Interviewer: The target is vacuolar proton pump subunit F from Nosema bombycis: MPNKTQIGIIGDEDTLNGFMIAGIPHGPNLVQVSPSTHEDDLKTIFSTLVRMKGLSILLVSDFVSKKIKEEIEKHNSKELPFVFVIPSRNEGQKDEE

The starting antibody Fv, numbered sequentially along each chain, is: VH: QVQLQESGPGLVAPSQSLSITCTVSGFSLTDYNVNWVRQPPGKGLEWLGMITDDGSTSYNSALKSRLSISKDNSKSQVFLKMNSLHTDDTARYYCARSEDAHFAYWGQGTTLTVSS VL: DIVLTQSPASLSASVGETVTITCRASGNINFLFAWYQQKQGKSPQLLVYSATDLADGVPSRFSGSGSGTQYSLKINSLQPEDFGSYYCQHLINRIFTFGGGTKLEIK

Computed backbone of the complex, before any changes:
């Protein structure tokens, strides 16, 4: 097996910034998307990342996973990377000004 | 082993229609997307459109009203049709297989001249 | 629609120099970005995909970088065979877009 130490992420800016602060290096493995990102782009980003060498884990924000559920299910646990869905940060937060 | 080859009419008069065929080998059209790209003499590359493995299409927005892409999976052929030709449509026309978001395999191209 | 502005349009450099070609998007884009080399009279050839990955057989003197709205192709230690045209390309919303090209001339 090649050395598999990288984590990939598909998520919003706040999510990616949190992981970069925690020490995950910036690179093509960290892909910023938004709720307005077209479903076909999300599918292409996902397929590109699951084929990326050196990726053992791919984290997908909840709002993304809802749009590409079939693609994730087709990939699930048959080969690296292992794909996990992470919660969307934005729900429940309320600005008090 | 992967090969794409374009064939077309070479010379066409203005206002006529273009039909170019891309014949592929070494892969199945049910597994990969195929794209059309053109290049006018001395100018840059212009993407024209794509047909996906499942048969859906997308087109360059500026040319969309004049373009149609179709395919025959059993014959390993992709077809580009362009209506209402202008002299500005003079170019070399390529077909290319896309991997996810890039073109690793290109045909040699076929030249179309639009001239009266 | 996203427009890719590629610069410079033309560039002259000597063998052994390092050159950088840039491509700037009119809006924020993702890493689905590629670079191509085209020799006179030939089909384009893929150099870099996914912004930073070298295609098979491409010399390590080529490298891609960038994020957001700006992407670059760097050629270290320029060789005579590097003469030709270079194009950037991006995919968004099922639309592929090419940059306008850079003609690289070897002095």
């Amino acid at each position: 097996m090649p050395n598999k130490t990288q984590i990939g992420i598909i998520g919003d800016e706040d999510t990616l910034n949190g992981f970069m602060i925690a020490g995950i290096p910036h690179g093509p493995n960290l892909v910023q998307v938004s709720p307005s990102t077209h479903e076909d782009d999300l599918k292409t980003i996902f397929s590109t990342l699951v084929r990326m060498k050196g990726l053992s884990i791919l984290l997908v924000s909840d709002f993304v996973s809802k749009k590409i559920k079939e693609e994730i299910e087709k990939h699930n646990s048959k080969e690296l990377p292992f794909v996990f869905v992470i919660p969307s940060r934005n729900e429940g937060q309320k600005d008090e000004e | 082993q992967v090969q794409l080859q374009e064939s077309g009419p070479g010379l066409v008069a203005p206002s006529q229609s273009l039909s170019i065929t891309c014949t592929v080998s070494g892969f199945s059209l049910t597994d990969y997307n195929v794209n059309w790209v053109r290049q006018p003499p001395g100018k840059g590359l212009e993407w024209l459109g794509m047909i996906t493995d499942d048969g859906s299409t997308s087109y360059n927005s500026a040319l969309k009203s004049r373009l149609s892409i179709s395919k025959d999976n059993s014959k390993s052929q992709v077809f580009l049709k362009m209506n209402s030709l202008h002299t500005d449509d003079t170019a070399r026309y390529y077909c290319a297989r896309s991997e996810d978001a890039h073109f690793a395999y290109w045909g040699q191209g076929t030249t179309l001249t639009v001239s009266s | 629609d996203i427009v890719l502005t590629q610069s410079p349009a033309s560039l002259s450099a000597s063998v052994g120099e390092t050159v950088t070609i840039t491509c700037r998007a009119s809006g924020n884009i993702n890493f689905l970005f590629a670079w191509y080399q085209q020799k006179q009279g030939k089909s384009p050839q893929l150099l870099v995909y996914s912004a930073t990955d070298l295609a098979d057989g491409v010399p390590s003197r080529f490298s891609g970088s960038g994020s957001g709205t700006q992407y670059s192709l760097k050629i270290n230690s320029l060789q005579p065979e590097d003469f030709g045209s270079y194009y950037c390309q991006h995919l968004i919303n099922r639309i592929f877009t090419f940059g306008g090209g850079t003609k690289l001339e070897i002095k």

Designer: All the structures and binding outcomes here come from a model, and none is measured.

Interviewer: What does light-chain Phe31Leu do?

Designer: It is predicted to improve binding. In CDR-L1, phenylalanine lies against target Pro28, Val31, Thr48, Leu49 and Met52. Leucine keeps Pro28, Thr48 and Leu49, while light-chain Asp53 and Leu54 gain hydrogen bonds to target Lys53. A smaller hydrophobic side chain may let the neighbouring loop settle closer. Leu31 enters the baseline.

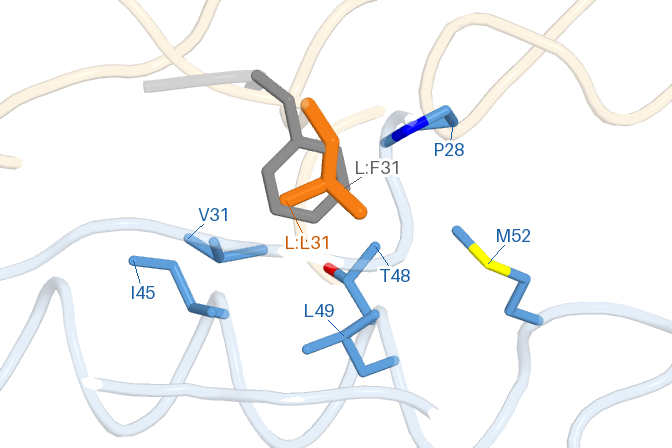
Light-chain Phe31Leu near target Pro28, Thr48 and Leu49, with the old side chain gray, the new one orange and the target blue. Throughout, dashed lines are the polar contacts of just the one model drawn; some don't hold up in repeat predictions, and the text doesn't count them.

Interviewer: And light-chain Leu31Asn?

Designer: That ranks worse, and the model cannot place the antibody with confidence. Asparagine is close to leucine in size but polar, so it probably suits the largely nonpolar patch at target Pro28, Thr48 and Leu49 poorly. Leucine stays.

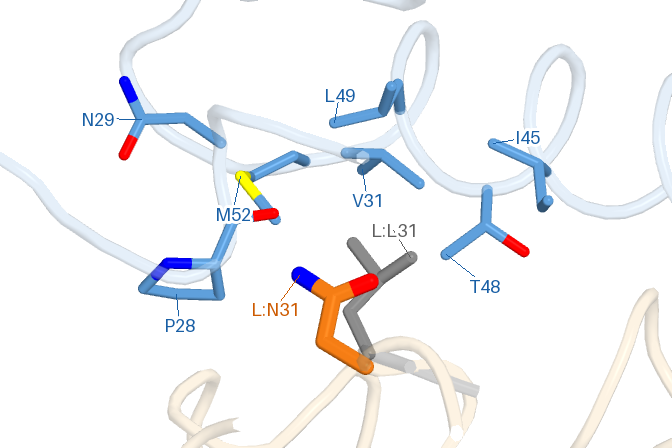
Light-chain Leu31Asn laid onto the earlier pose, near target Pro28, Thr48 and Leu49.

Interviewer: What about light-chain Ser50Phe, in CDR-L2?

Designer: It is predicted to bind much worse. Serine only grazes target Thr48 and Met52, and with phenylalanine no reliable complex emerges. There may be too little room for a rigid ring, so the baseline keeps serine.

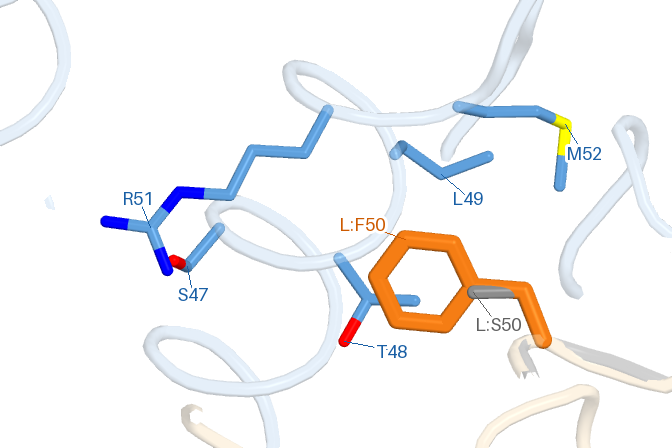
Light-chain Ser50Phe laid onto the earlier pose, near target Thr48 and Met52.

Interviewer: How do light-chain Leu32Met and Ser50Arg fare together?

Designer: They rank far worse, leave the binding mode uncertain and are dropped. In the baseline, light-chain Leu32 rests on Thr44, Ile45 and Thr48 of the target helix. Methionine could loosen that fit, or arginine could bring unwelcome bulk and charge near target Arg51, but the two effects cannot be separated.

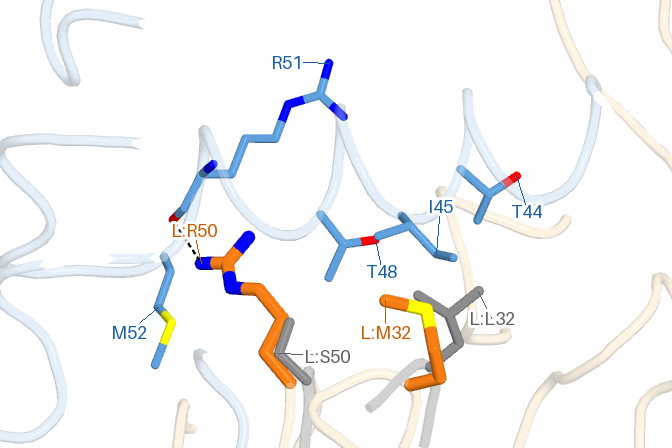
Light-chain Leu32Met and Ser50Arg with target Thr44, Ile45, Thr48, Arg51 and Met52.

Interviewer: What happens with heavy-chain Asp100Tyr?

Designer: The modelled interaction gets much weaker. This CDR-H3 aspartate hydrogen-bonds to target Ser47 and forms a salt bridge with Arg51. Tyrosine lacks the charge for that bridge, which may be why the model finds no dependable placement. Aspartate stays.

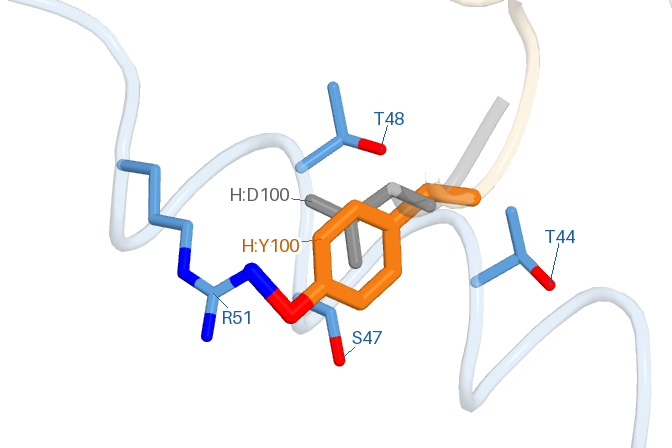
Heavy-chain Asp100Tyr beside target Ser47 and Arg51.

Interviewer: And light-chain Asn93Arg, in CDR-L3?

Designer: This edit is predicted to improve binding. The backbone hydrogen bond to target Asp41 survives, and the longer side chain reaches His38. Light-chain Asn30 and Leu31 also gain contact with target Ile45, and light-chain Thr52 with target Pro28. Positive charge may suit this acidic region, though no new salt bridge appears. Arg93 joins the baseline.

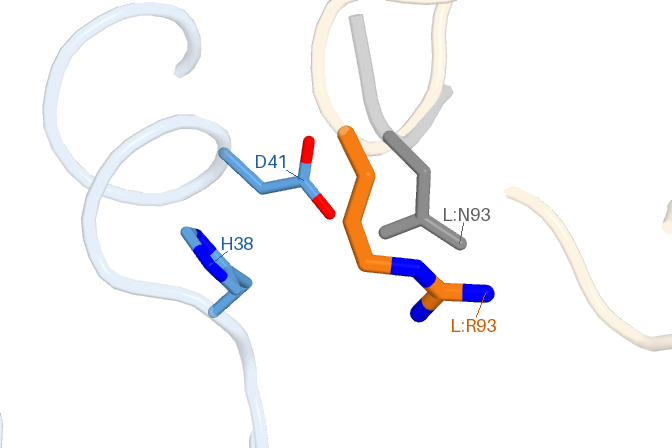
Light-chain Asn93Arg with target His38 and Asp41.

Interviewer: What does light-chain Leu54Asp do?

Designer: It ranks about the same. In this baseline, leucine just brushes target Lys53. Aspartate hydrogen-bonds to it, but through its own backbone, so the new charge forms no salt bridge. Heavy-chain Asp100 also gains packing against target Arg51, to no evident benefit. Leucine remains.

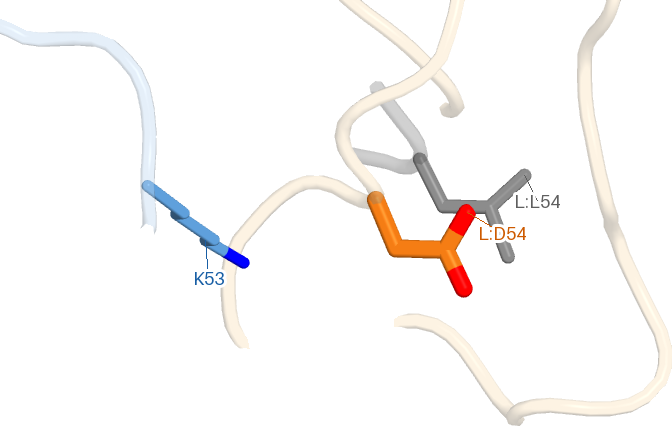
Light-chain Leu54Asp beside target Lys53.

Interviewer: How about light-chain Leu91Phe?

Designer: It is predicted to impair binding. The ring presses on target Thr44, which leucine hardly reaches, but light-chain Leu31 loses target Ile45. Extra bulk in CDR-L3 may shift the helix away from a more useful contact. The edit is left out.

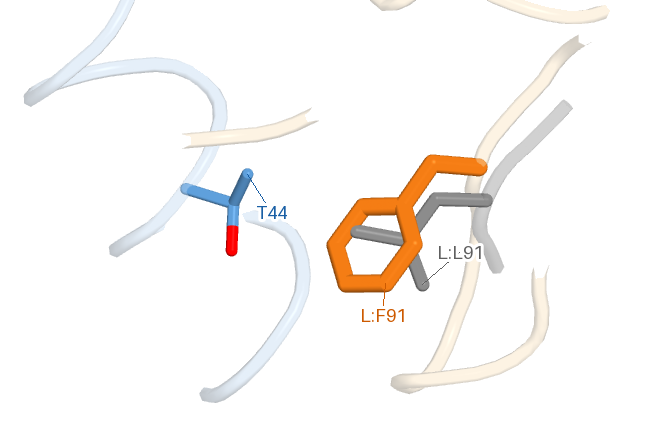
Light-chain Leu91Phe beside target Thr44.

Interviewer: And light-chain Ala51Val?

Designer: The modelled interaction gets much stronger. Alanine makes no lasting contact, whereas valine reaches from CDR-L2 to target Pro28, and heavy-chain Asp100 gains packing against target Arg51. The added methyl groups plausibly fill a gap beside the nonpolar proline ring. Val51 goes into the baseline.

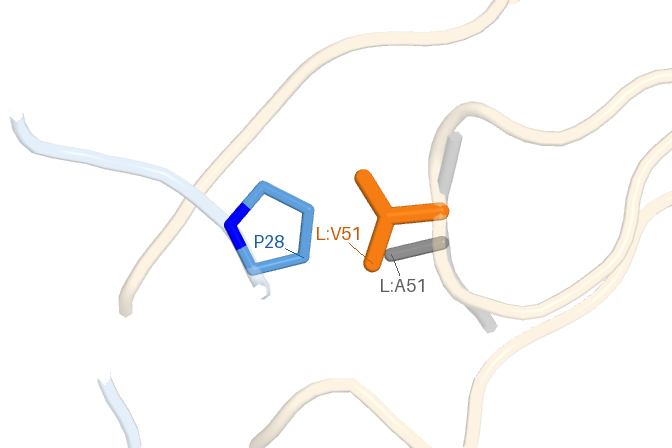
Light-chain Ala51Val beside target Pro28.

Interviewer: What comes of heavy-chain His102Phe?

Designer: Predicted binding is essentially unchanged. Histidine has no consistent contact from this CDR-H3 position, and phenylalanine meets target Thr48. The light chain already covers that threonine, so further contact may add little. Histidine stays.

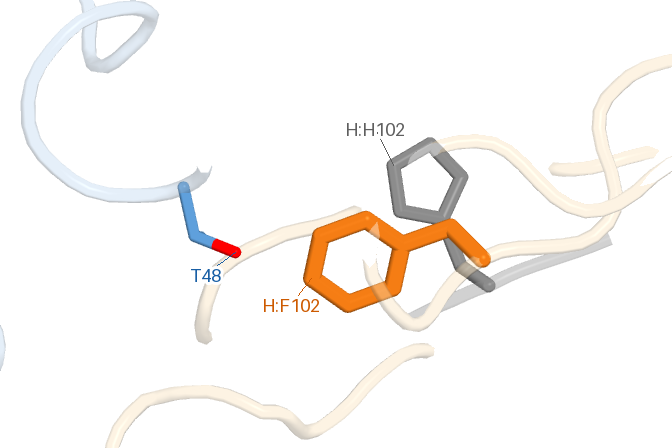
Heavy-chain His102Phe beside target Thr48.

Interviewer: And light-chain Ser50Ile?

Designer: It ranks level with the baseline and is not kept. Isoleucine sits firmly against target Thr48 and Met52, which serine only skims, but light-chain Leu54 loses its backbone hydrogen bond to target Lys53. The gain and loss may cancel. This position evidently accepts some extra bulk.

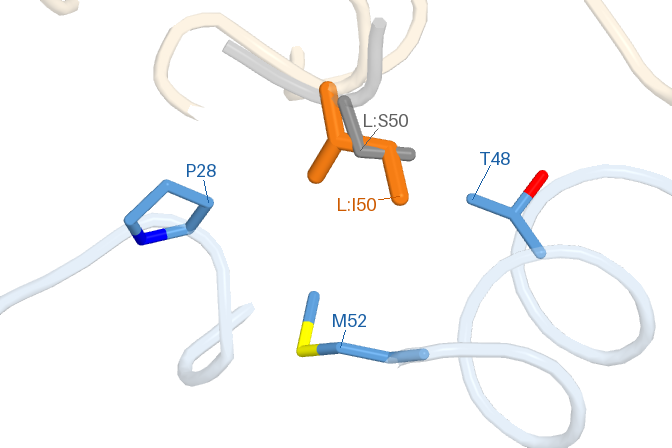
Light-chain Ser50Ile with target Pro28, Thr48 and Met52.

Interviewer: What about light-chain Val51Thr?

Designer: That design is predicted to bind far worse. Threonine has nearly valine's shape, with a hydroxyl replacing a methyl, yet the contact with target Pro28 disappears. So does the bond from light-chain Leu54 to target Lys53. With the alanine result, this suggests the site needs both reach and nonpolar character. Valine stays.

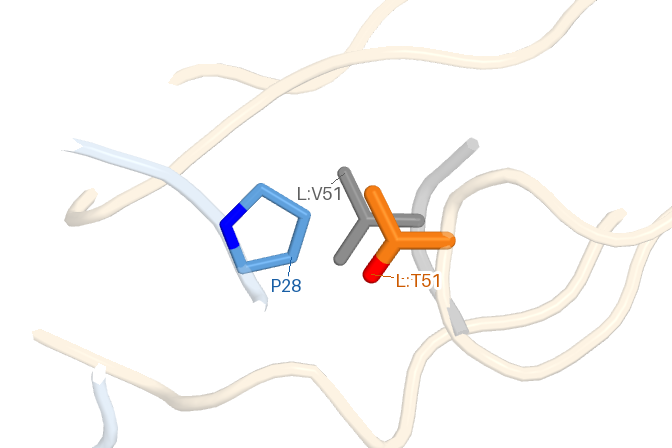
Light-chain Val51Thr beside target Pro28.

Interviewer: How does light-chain Leu31Phe, restoring the starting residue, fare?

Designer: It ranks much worse. Phenylalanine keeps all of leucine's target partners and adds Met52, and light-chain Asp56 gains a salt bridge to target Lys53, while light-chain Asn30 loses target Ile45. Those contacts don't explain so large a drop, but both comparisons between these residues favor leucine, which remains.

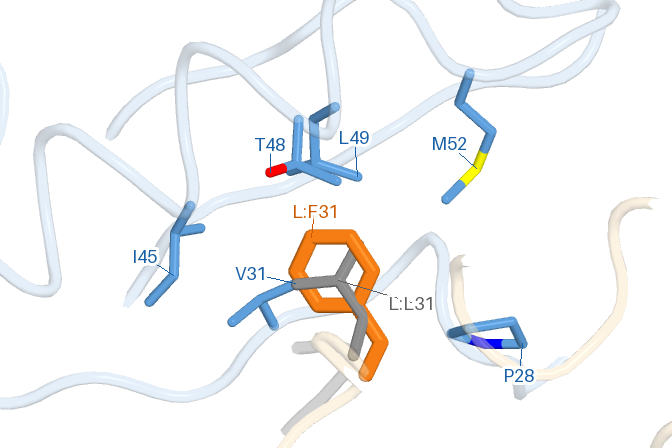
Light-chain Leu31Phe among target Pro28, Val31, Ile45, Thr48, Leu49 and Met52.

Interviewer: And light-chain Ser50Asn together with Ile92Arg?

Designer: The pair is predicted to bind better, and both enter the baseline. Like the residues they replace, Asn50 only skirts target Pro28, Thr48 and Met52, and Arg92 only brushes target Asp41. Light-chain Leu54 even loses its bond to target Lys53, so contacts don't account for the gain. Longer-range attraction between arginine and the acidic patch is possible, but neither edit can be credited alone.

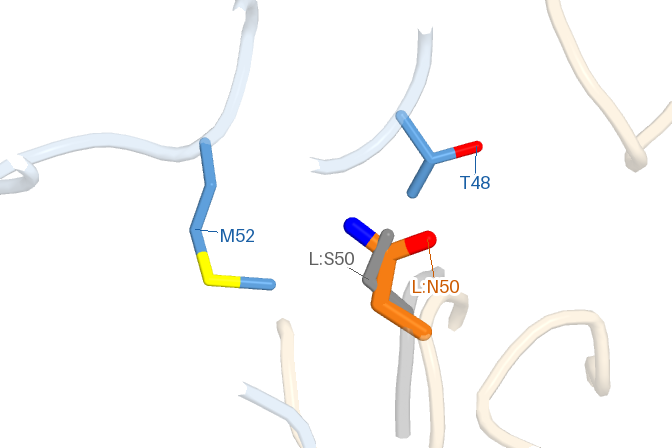
Light-chain Ser50Asn near target Thr48 and Met52.

Interviewer: What do heavy-chain Asp100Leu and light-chain Leu32Lys do together?

Designer: The modelled interaction gets far weaker, with no trustworthy arrangement of the complex. Leucine cannot make aspartate's polar bonds to target Ser47 and Arg51, and lysine puts a charge where leucine nestles against target Thr44, Ile45 and Thr48. Either could be responsible, and neither is kept.

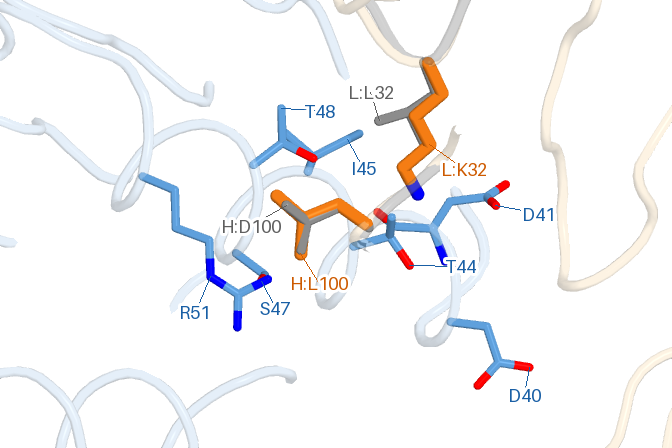
Heavy-chain Asp100Leu and light-chain Leu32Lys laid onto the earlier pose, near target Thr44, Ile45, Ser47, Thr48 and Arg51.

Interviewer: And light-chain Arg92Lys?

Designer: The ranking hardly moves. Lysine keeps the positive charge and the same faint contact with target Asp41, while light-chain Arg93 gains a hydrogen bond to target His38. The two basic residues seem interchangeable here, and arginine stays.

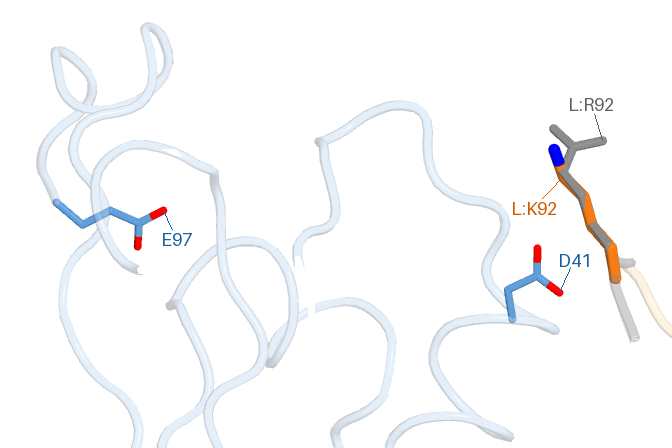
Light-chain Arg92Lys with target Asp41 and Glu97.

Interviewer: What about light-chain Leu91Ile?

Designer: Predicted binding holds steady. Leucine's marginal contact with target Thr44 fades with isoleucine, suggesting it contributes little. A side chain of the same size is tolerated where the larger phenylalanine ranks worse. The baseline keeps leucine.

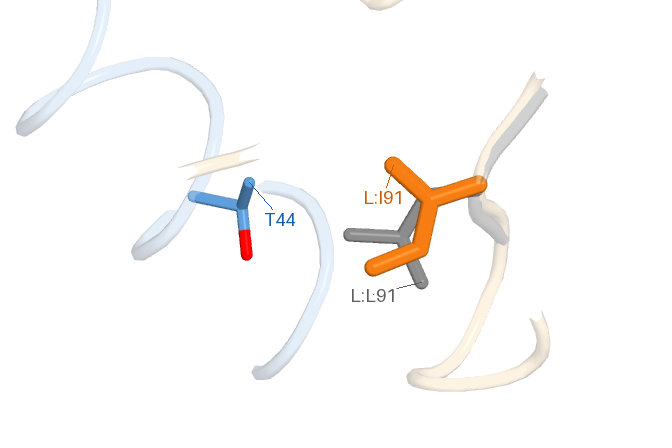
Light-chain Leu91Ile beside target Thr44.

Interviewer: How does heavy-chain Asp100Tyr fare on this baseline?

Designer: It is predicted to impair binding, though this time the complex can be placed. Tyrosine lies against target Ser47 and Arg51 and hydrogen-bonds to the arginine. However, the salt bridge, the Ser47 hydrogen bond and the Thr48 contact go, and light-chain Leu31 loses target Val31. A neutral hydrogen bond seems a poor substitute for the charge pair, so aspartate stays.

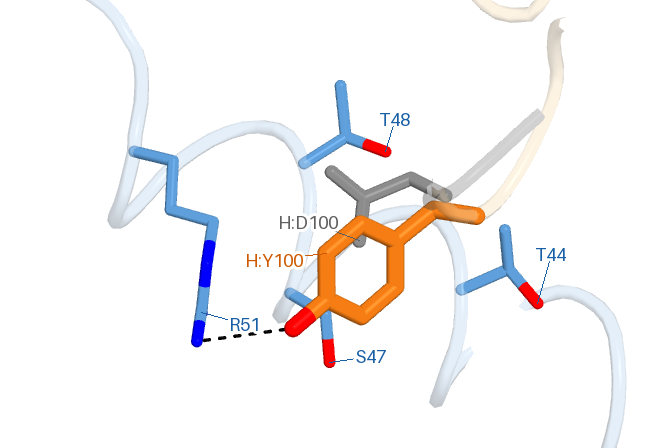
Heavy-chain Asp100Tyr with target Ser47, Thr48 and Arg51.

Interviewer: Which design comes out best overall?

Designer: The one carrying light-chain Phe31Leu, Ser50Asn, Ala51Val, Ile92Arg and Asn93Arg. It ranks far better than the start, and its predicted interface is confident. Its sequence is: VH: QVQLQESGPGLVAPSQSLSITCTVSGFSLTDYNVNWVRQPPGKGLEWLGMITDDGSTSYNSALKSRLSISKDNSKSQVFLKMNSLHTDDTARYYCARSEDAHFAYWGQGTTLTVSS VL: DIVLTQSPASLSASVGETVTITCRASGNINLLFAWYQQKQGKSPQLLVYNVTDLADGVPSRFSGSGSGTQYSLKINSLQPEDFGSYYCQHLRRRIFTFGGGTKLEIK

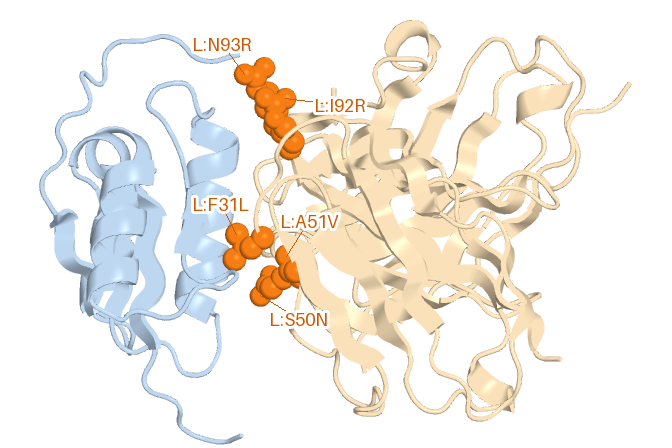
The whole final complex, with the target pale blue, the binder pale orange and side chains that differ from the start as orange spheres.

Interviewer: What does this target want from a binder?

Designer: The predictions favor a nonpolar centre flanked by charges. Light-chain Leu31 covers target Pro28, Val31, Ile45, Thr48 and Leu49, with light-chain Leu32 on the helix beside it, although Leu32 is never changed alone. Near target Pro28, they favor valine at light-chain 51, though its neighbour Thr52 makes the steady contact in the final model. On one flank, heavy-chain Asp100 pairs with target Arg51 and Ser47. On the other, light-chain Arg93 and the unedited Arg94 meet target His38, Asp40 and Asp41.

The predictions disfavor phenylalanine at light-chain 31, 50 and 91, polar replacements at light-chain 31 and 51, and giving up the heavy-chain aspartate. Matching size and polarity to each site appears to matter more than adding contacts.